# Binding ThiS with an antibody Fv

The site on the sulfur carrier protein ThiS from Capsulimonas poses a problem of mixed chemistry. Valines and an isoleucine lie among glutamates on its strands, with arginines and methionines nearby, so a binder must cover greasy surface while accommodating charges of both signs.

Target sequence: MKIIVNGDERACDEGATIGSFLEGRNLPSKMVVVEYNGEILRRELYGETSLSEGDVLEIVQMMAGG

Starting Fv: VH: QVQLVQSGAEVKKPGSSVKVSCKASGGTLSDFAISWVRQAPGQGLEWMGWIIPELGLTNYAQKFQGRVIITADESSNTAYMELNSLKSEDTAVYYCAKQDVKNKPTGRFSLSYVFDIWGQGTMVTVSS VL: DIVLTQTPLSLPVSLGDQASISCRSSQSLSDKYAYKRMHWYLQKPGQSPKLLIYKLSNRASGVPDRFSGSGSGTDFTLKISRVEAEDLGVYFCSQNGFILSITFGAGTKLELK

Here is the predicted structure of the unmutated complex.
């Protein structure tokens, strides 16, 4: 199925969650901010938030340490 | 009803750091989000980053990544912006601005990306 | 980052004129939320910026209906149907486009001829 991530079309597996999508991209959940369909999502919800065709994600990786 | 009051003007040397405060009144800081926006003399507006205190989340503009730290202190109802490794180009008025947050029962948050209430601004001058 | 280009940088007017300010983005806002990403602010001399138009075309509280915003793709416009003295100042367009970030145009100074 197809979703939009940071303005670009991306393919993802059927049944994918935000958590599994991030894991597949090697993005540690504690190091990102996710906006899911216009709403900022608590990290605790990444694993239970299913992706659907046409979903829009904005994902920003925060800088670790500084 | 919410008001944002910022700390006073600062004069800094290159290479140093500045920490500007933004105290909220008429509302609780954890109920909304704060952005920091700066404006160099005679220039436009430049977004630096935001914090959502209830979530403990920050997001920084790429230009400032690694130099800016935005924090919130619930006990003093105050947000802070710290800018490190100052250069003369960092001379600007620094504003804090409020963004609405709608907290949903599902643990999702709708963040408004518009700035409806602004602090009065803090002039930071970086000169040798 | 998305670059917002405002034209003109200075717009001299007479009171009562219609004014039109352009804001062009370096990339198209290309999703179903695109209309939610364009905003306009007015900054009068010595003041903090004030929200004018949000989510493309909605007027903020207390903003007269002589102000209207429109646009799509990369091209956005703020119009003032009849300029009044209180409308003078610097207008900034703003986008919350990609990567949860916010950018501003360089500003358009609306000033008397």
């Amino acid at each position: 199925m197809k979703i939009i991530v940071n303005g670009d079309e991306r393919a993802c597996d059927e049944g994918a969650t935000i958590g599994s999508f991030l894991e597949g991209r090697n993005l540690p959940s504690k190091m990102v901010v996710v906006e899911y369909n216009g709403e900022i999502l608590r990290r605790e919800l990444y694993g239970e938030t299913s992706l659907s065709e046409g979903d829009v994600l904005e994902i920003v990786q925060m800088m670790a340490g500084g | 009803q919410v008001q944002l009051v910022q700390s006073g003007a600062e004069v800094k040397k290159p290479g140093s750091s500045v920490k500007v405060s933004c105290k909220a009144s008429g509302g609780t800081l954890s109920d909304f989000a704060i952005s920091w926006v700066r404006q160099a003399p005679g220039q436009g507006l430049e977004w630096m980053g935001w914090i959502i205190p209830e979530l403990g989340l920050t997001n920084y503009a790429q230009k400032f990544q690694g130099r800016v730290i935005i924090t919130a202190d619930e006990s003093s109802n105050t947000a802070y912006m710290e800018l490190n490794s100052l250069k003369s180009e960092d001379t600007a008025v620094y504003y804090c601005a409020k963004q609405d947050v709608k907290n949903k029962p599902t643990g999702r948050f709708s963040l408004s990306y518009v700035f409806d209430i602004w602090g009065q601004g803090t002039m930071v001058t970086v000169s040798s | 980052d998305i670059v917002l280009t405002q034209t003109p940088l200075s717009l001299p007017v007479s009171l009562g004129d219609q004014a039109s300010i352009s804001c062009r983005s370096s990339q198209s806002l290309s999703d179903k939320y695109a209309y939610k990403r364009m905003h306009w602010y007015l900054q009068k001399p010595g003041q903090s910026p004030k929200l004018l138009i949000y989510k493309l075309s909605n007027r903020a509280s207390g903003v007269p209906d002589r102000f209207s915003g429109s646009g799509s793709g990369t091209d956005f416009t703020l119009k003032i149907s009849r300029v009044e003295a209180e409308d003078l100042g610097v207008y900034f367009c703003s986008q919350n486009g990609f990567i949860l970030s916010i950018t501003f145009g360089a500003g358009t100074k609306l000033e008397l001829k």

Every structure and outcome described here comes from computational prediction, not from measurement. Numbering is sequential along each chain. Each mutant is compared with the parent sequence, meaning the best design up to that point.

## 1. Heavy-chain Thr58Trp and light-chain Leu100Tyr

The modelled interface deteriorates, and the parent sequence stays. In CDR-L3, Leu100 lies against the target's Val33, Glu35, Glu58 and Val60, whereas tyrosine keeps only Val60. In CDR-H2, Trp58 reaches the target's Met62, but the pose shifts and light-chain Arg37 loses its salt bridge to target Glu58. The rigid tyrosine ring may fit poorly, although this pair cannot settle which swap is responsible.

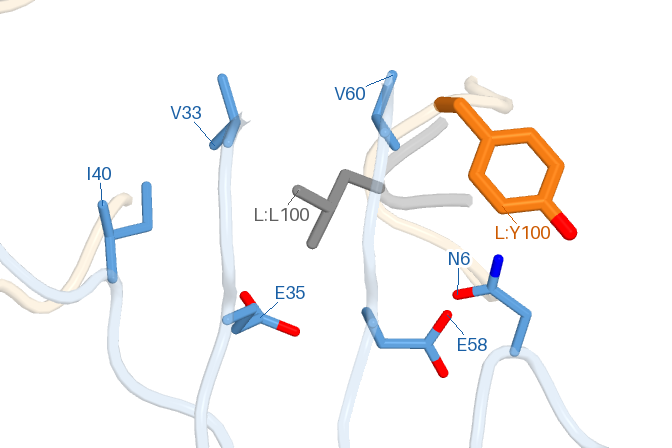
Light-chain Leu100Tyr near target Val33, Glu35, Glu58 and Val60, with the old side chain gray, the new one orange and target residues blue. Dashes in these pictures mark polar contacts in a single prediction; the text counts only contacts that most of the models share.

## 2. Heavy-chain Leu57Phe and Phe109Tyr

Together these swaps improve the modelled interface, and both enter the parent sequence. Leu57 in CDR-H2 touches only the target's Val33, while phenylalanine also covers Ile40, Arg43 and Met62. In CDR-H3, Tyr109 preserves the backbone hydrogen bond to target Ile40 and adds a hydrogen bond to Arg42. Either the broader nonpolar cover or the new polar contact could account for the gain.

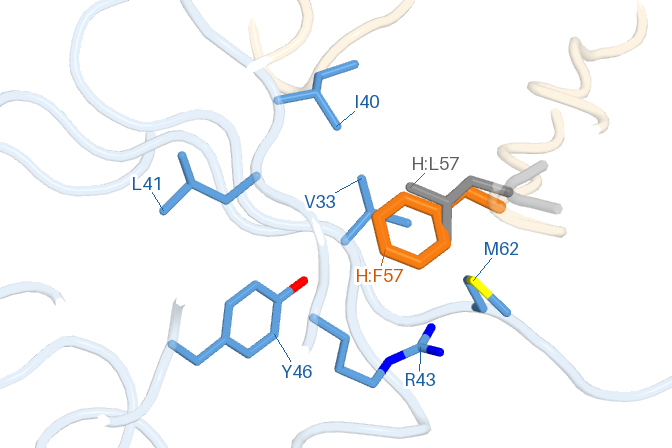
Heavy-chain Leu57Phe with target Val33, Ile40, Arg43 and Met62.

## 3. Heavy-chain Gly107Trp and Arg108Gln

The modelled interface deteriorates sharply, and the mutant is dropped. In the parent's CDR-H3, Gly107 hydrogen-bonds backbone to backbone with the target's Arg42, and Arg108 rests on Tyr36, Glu39 and Leu41. The mutant cannot be placed reliably, so its contacts are unknown. Added bulk and lost charge are both plausible causes.

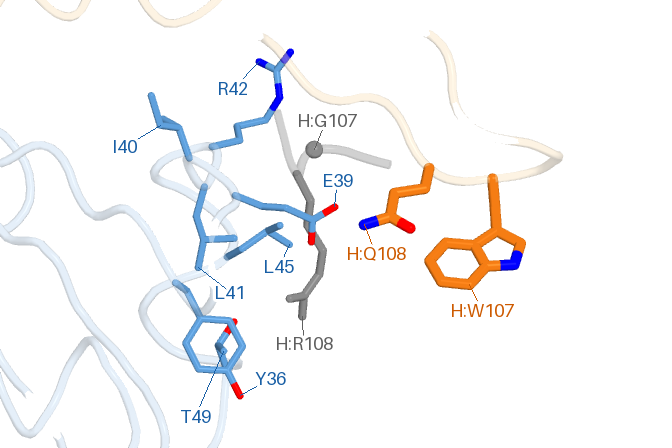
Heavy-chain Gly107Trp and Arg108Gln, laid onto the earlier pose, near target Glu39, Leu41 and Arg42.

## 4. Heavy-chain Thr58Trp

On its own, this swap improves the modelled interface and is kept. Threonine only grazes the target's Val33 and Met62. Tryptophan settles against Met62 and hydrogen-bonds to the backbone of Met63, a sensible role for a broad ring with a polar NH. This casts suspicion on light-chain Tyr100 in mutant 1, though the parent has changed since.

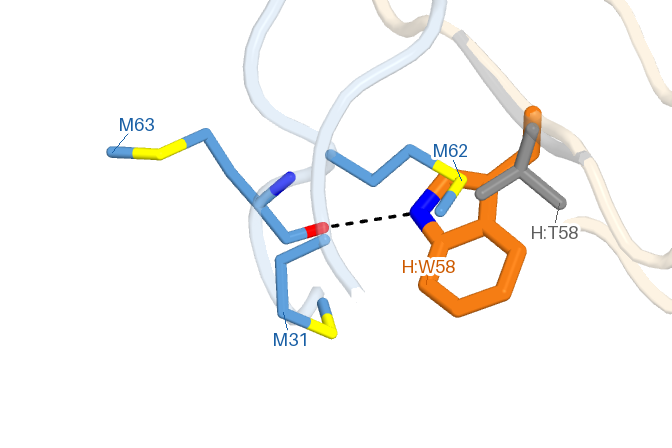
Heavy-chain Thr58Trp with target Met31, Met62 and Met63.

## 5. Heavy-chain Trp50Val

A large deterioration of the modelled interface follows, so Trp50 stays. This CDR-H2 residue merely brushes the target's Val33 and Ile40, and valine makes no lasting contact. Light-chain Ile99 also loses its backbone hydrogen bond to target Glu58. So light a touch hardly explains the penalty; the tryptophan may instead brace the surrounding binding loops.

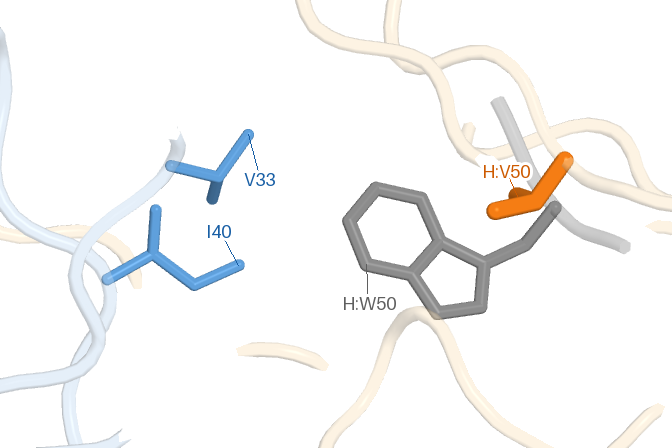
Heavy-chain Trp50Val with target Val33 and Ile40.

## 6. Light-chain Ile99Ser

The modelled interface improves, and Ser99 joins the parent sequence. Both residues make a backbone hydrogen bond from CDR-L3 to the target's Glu58. Serine gives up isoleucine's contact with target Val60, and neighbouring light-chain Phe98 leaves target Asn6 and Gly7. These losses do not explain the gain, but they suggest that nonpolar bulk is unnecessary at position 99.

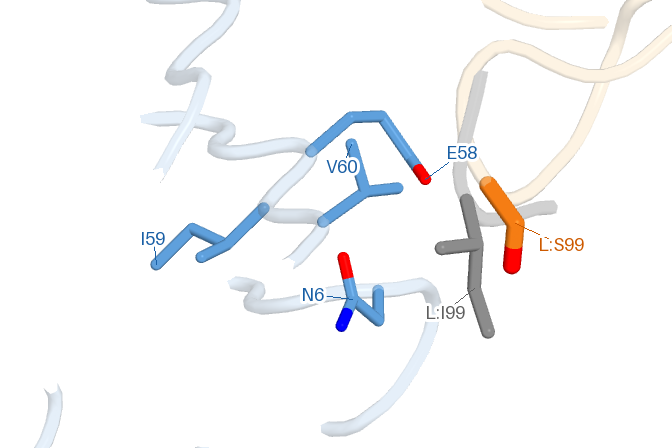
Light-chain Ile99Ser with target Asn6, Glu58 and Val60.

## 7. Light-chain Leu100Lys

With lysine here the modelled interface deteriorates, and leucine is retained. A positive charge might seem suited to the target's Glu35 and Glu58, yet Lys100 abandons both, along with Val33 and Val60, and only skims Asn6. The pose shifts, and heavy-chain Trp58 loses its hydrogen bond to target Met63. The patch apparently favors nonpolar packing despite its acids.

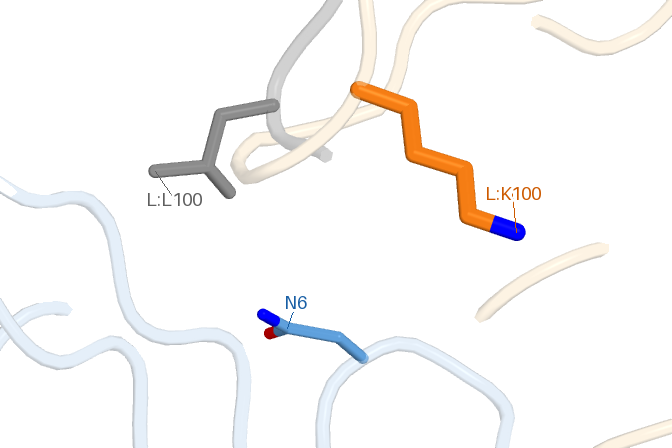
Light-chain Leu100Lys near target Asn6, with the old binder laid onto the new pose.

## 8. Heavy-chain Val101Leu and Pro105Gly

This pair improves the modelled interface and is carried forward. Neither CDR-H3 position holds a stable contact with ThiS before or after. Elsewhere, heavy-chain Gly56 gains a backbone hydrogen bond to the target's Arg43, while some CDR-H3 packing disappears. The effect looks indirect, perhaps a change in loop shape or flexibility, and cannot be assigned to either swap.

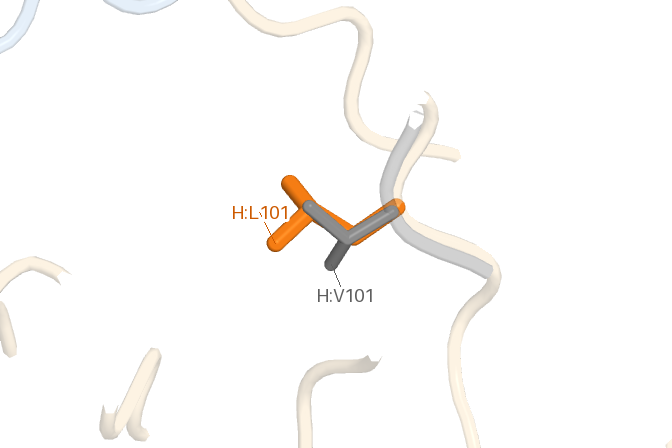
Heavy-chain Val101Leu, with no target residue close enough to be drawn.

## 9. Heavy-chain Gly107Arg and Arg108Phe

The modelled interface deteriorates, leaving the parent sequence in place. Arg107 keeps the backbone bond to the target's Arg42 and reaches Leu45 and Thr49. Phe108 spreads over target Tyr36, Glu39, Ile40 and Leu41 but cannot replace Arg108's salt bridge to Glu39. Heavy-chain Glu54 also loses its salt bridge to target Arg42. The extra packing seemingly fails to repay the lost charge pairs.

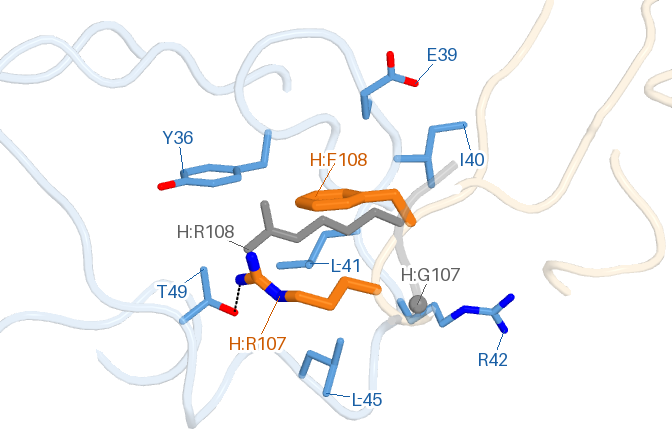
Heavy-chain Gly107Arg and Arg108Phe with target Glu39, Leu41, Arg42, Leu45 and Thr49.

## 10. Heavy-chain Arg108Lys and light-chain Leu100Glu

These swaps cause the modelled interface to deteriorate, and neither is kept. Lys108 still lies along the target's Glu39 and Leu41, but despite its charge it forms no salt bridge. Glu100 loses all of leucine's steady contacts, plausibly repelled by target Glu35 and Glu58. Either change could be costly.

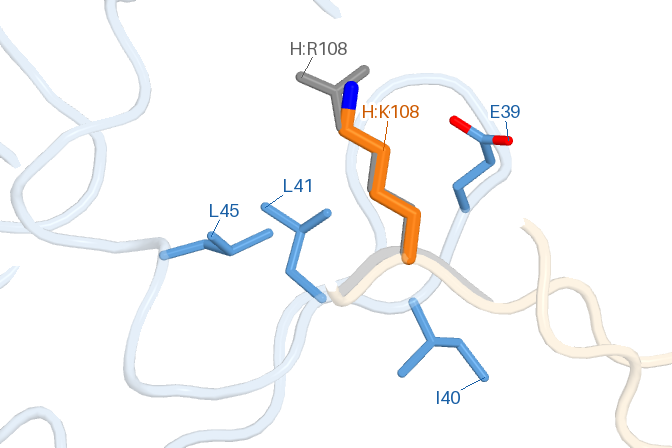
Heavy-chain Arg108Lys with target Glu39, Ile40 and Leu41.

## 11. Heavy-chain Tyr109Phe and light-chain Ser99Lys

The modelled interface is essentially unchanged, so the parent sequence stands. Phe109 trades the hydrogen bond to the target's Arg42 for packing against it. The backbone bonds from position 109 to target Ile40 and from position 99 to target Glu58 both survive. Unless the swaps offset each other, the tyrosine hydroxyl and the serine side chain are dispensable.

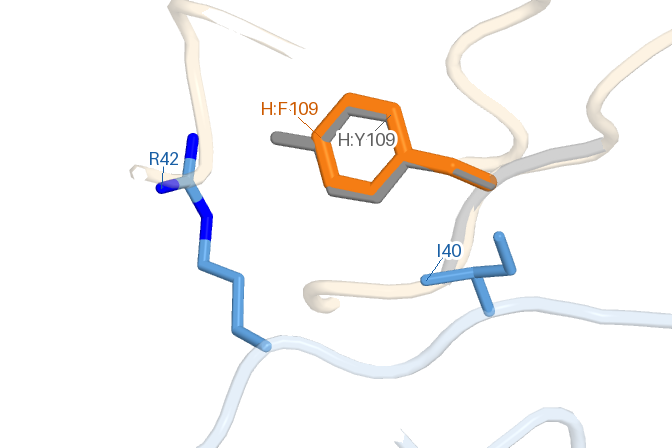
Heavy-chain Tyr109Phe with target Ile40 and Arg42.

## 12. Heavy-chain Gly107Tyr and light-chain Leu100Phe

Here the modelled interface deteriorates, and both swaps are discarded. Tyr107 holds the backbone bond to the target's Arg42 and packs against Arg42, Glu44 and Leu45, but heavy-chain Glu54 and Gly56 lose their bonds to target Arg42 and Arg43. Phe100 touches target Asn6 and Glu58, leaving Val33, Glu35 and Val60. Either ring may disturb the fit.

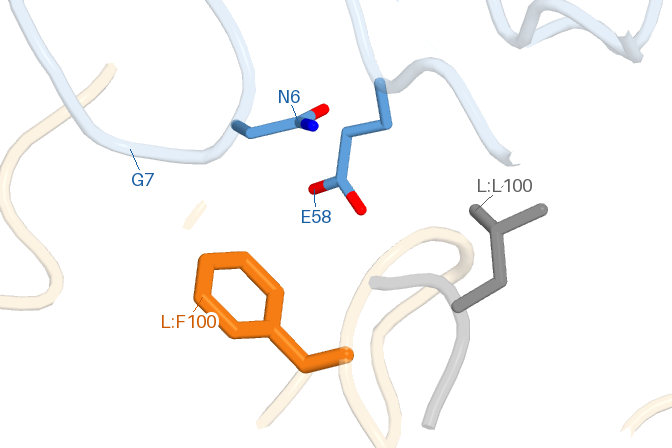
Light-chain Leu100Phe near target Asn6, Gly7 and Glu58, with the old binder laid onto the new pose.

## 13. Light-chain Leu100Met

The modelled interface holds about level, and the parent keeps leucine. Methionine preserves the contacts with the target's Val33, Glu35, Glu58 and Val60, and extends to Ile40 and Ile59 without evident benefit. Unlike the charged and aromatic replacements, it stays on the whole patch, which suggests a preference for flexible nonpolar side chains.

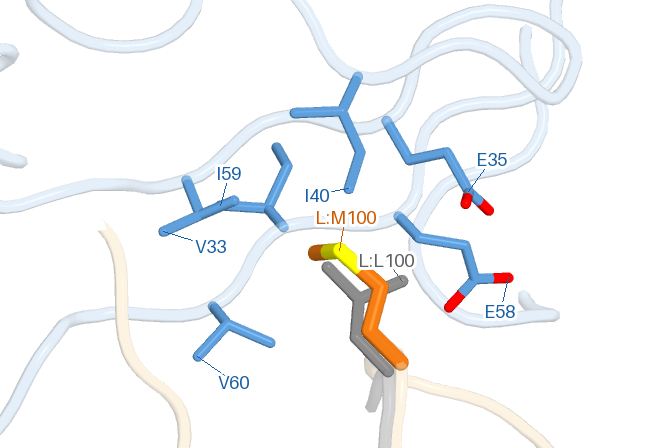
Light-chain Leu100Met with target Val33, Glu35, Ile40, Glu58, Ile59 and Val60.

## 14. Heavy-chain Gly107Gln and Arg108Val

The mutant's modelled interface deteriorates markedly, and it is set aside. Gln107 retains the backbone bond to the target's Arg42 and touches Leu45. Val108 meets target Glu39, Ile40 and Leu41 without a salt bridge. Farther off, light-chain Asp31 comes close to the like-charged target Glu58, although light-chain Arg37 pairs with that acid. Poorer charge matching may contribute.

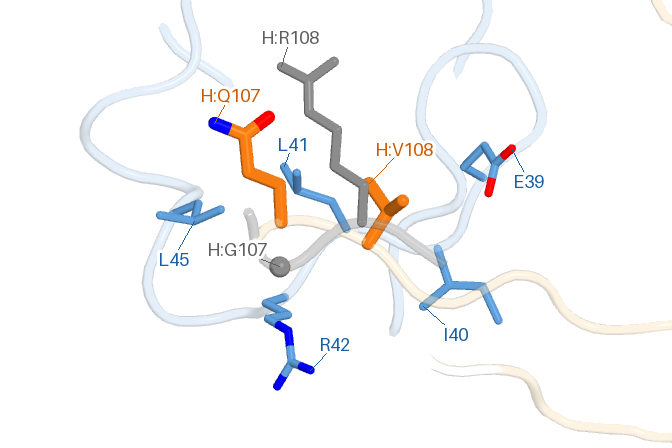
Heavy-chain Gly107Gln and Arg108Val with target Glu39, Leu41, Arg42 and Leu45.

## 15. Heavy-chain Gly107Glu and Arg108Asn

The modelled interface deteriorates steeply, and the parent sequence remains. Glu107 loses the backbone bond to the target's Arg42 and makes only glancing contacts. Asn108 hydrogen-bonds to target Glu39 but gives up the salt bridge and the contact with Leu41. A short neutral amide seems a poor substitute for arginine, though the two swaps cannot be separated.

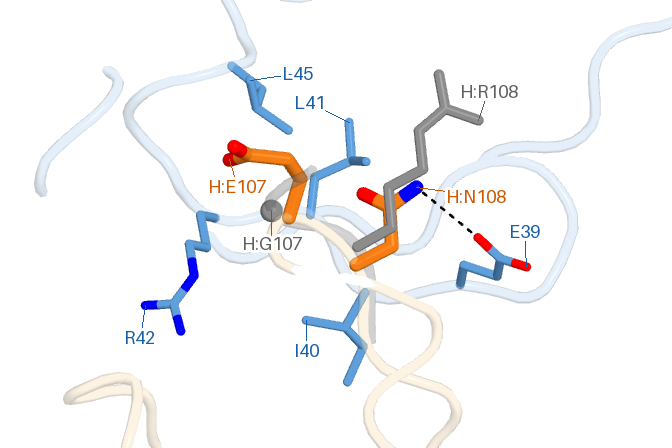
Heavy-chain Gly107Glu and Arg108Asn with target Glu39, Ile40, Leu41 and Arg42.

## 16. Heavy-chain Phe57Leu and Trp58Ile

With these swaps the modelled interface deteriorates, so both aromatics stay. Leu57 keeps the target's Val33, Arg43 and Met62 but misses Ile40. Ile58 scarcely reaches target Val33 and Met62, and the hydrogen bond to Met63 disappears. Smaller aliphatic side chains appear to cover this surface less well.

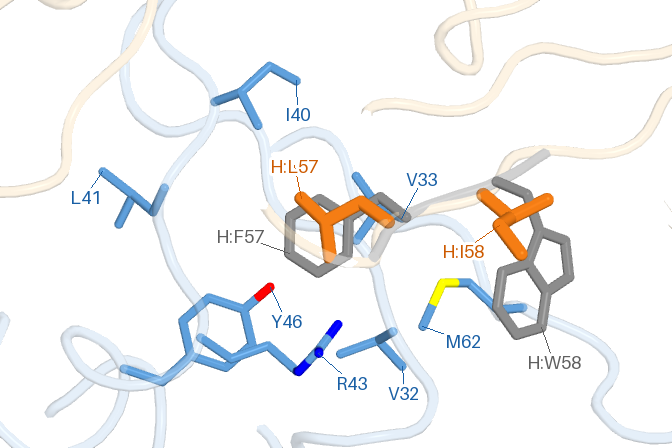
Heavy-chain Phe57Leu and Trp58Ile with target Val33, Ile40, Arg43 and Met62.

## What this target wants from a binder

The best design is mutant 8, which carries heavy-chain Leu57Phe, Thr58Trp, Val101Leu, Pro105Gly and Phe109Tyr, plus light-chain Ile99Ser. Its modelled interface is greatly improved over the start and is predicted with confidence.

Final Fv: VH: QVQLVQSGAEVKKPGSSVKVSCKASGGTLSDFAISWVRQAPGQGLEWMGWIIPELGFWNYAQKFQGRVIITADESSNTAYMELNSLKSEDTAVYYCAKQDLKNKGTGRYSLSYVFDIWGQGTMVTVSS VL: DIVLTQTPLSLPVSLGDQASISCRSSQSLSDKYAYKRMHWYLQKPGQSPKLLIYKLSNRASGVPDRFSGSGSGTDFTLKISRVEAEDLGVYFCSQNGFSLSITFGAGTKLELK

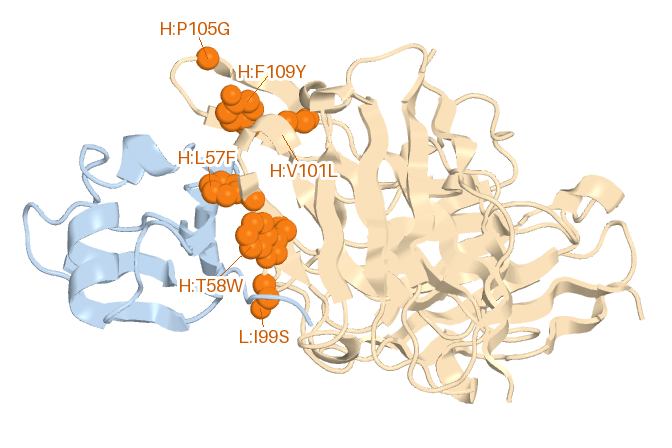
The final complex, with the target pale blue, the binder pale orange and side chains that differ from the start as orange spheres.

The predictions favor aromatic cover from CDR-H2. Heavy-chain Phe57 spans the target's Val33, Ile40, Arg43 and Met62, and Trp58 engages Met62 and Met63. Trp50 is worth keeping despite its modest direct contact. At light-chain 100, leucine or methionine suits the patch around target Val33 and Val60, while mutants with a charge or an aromatic ring there fare worse.

In CDR-H3, the predictions favor Gly107 and Arg108, which pair with the target's Arg42 backbone and Glu39 side chain, respectively. Every mutant altering either fares worse, though neither is ever changed alone. Heavy-chain 109 appears to accept tyrosine or phenylalanine, and light-chain 99 does better as serine than as isoleucine; both positions bond through their backbones. Replacements that add packing while breaking the salt bridges to target Glu39 or Arg42 are, in these models, best avoided.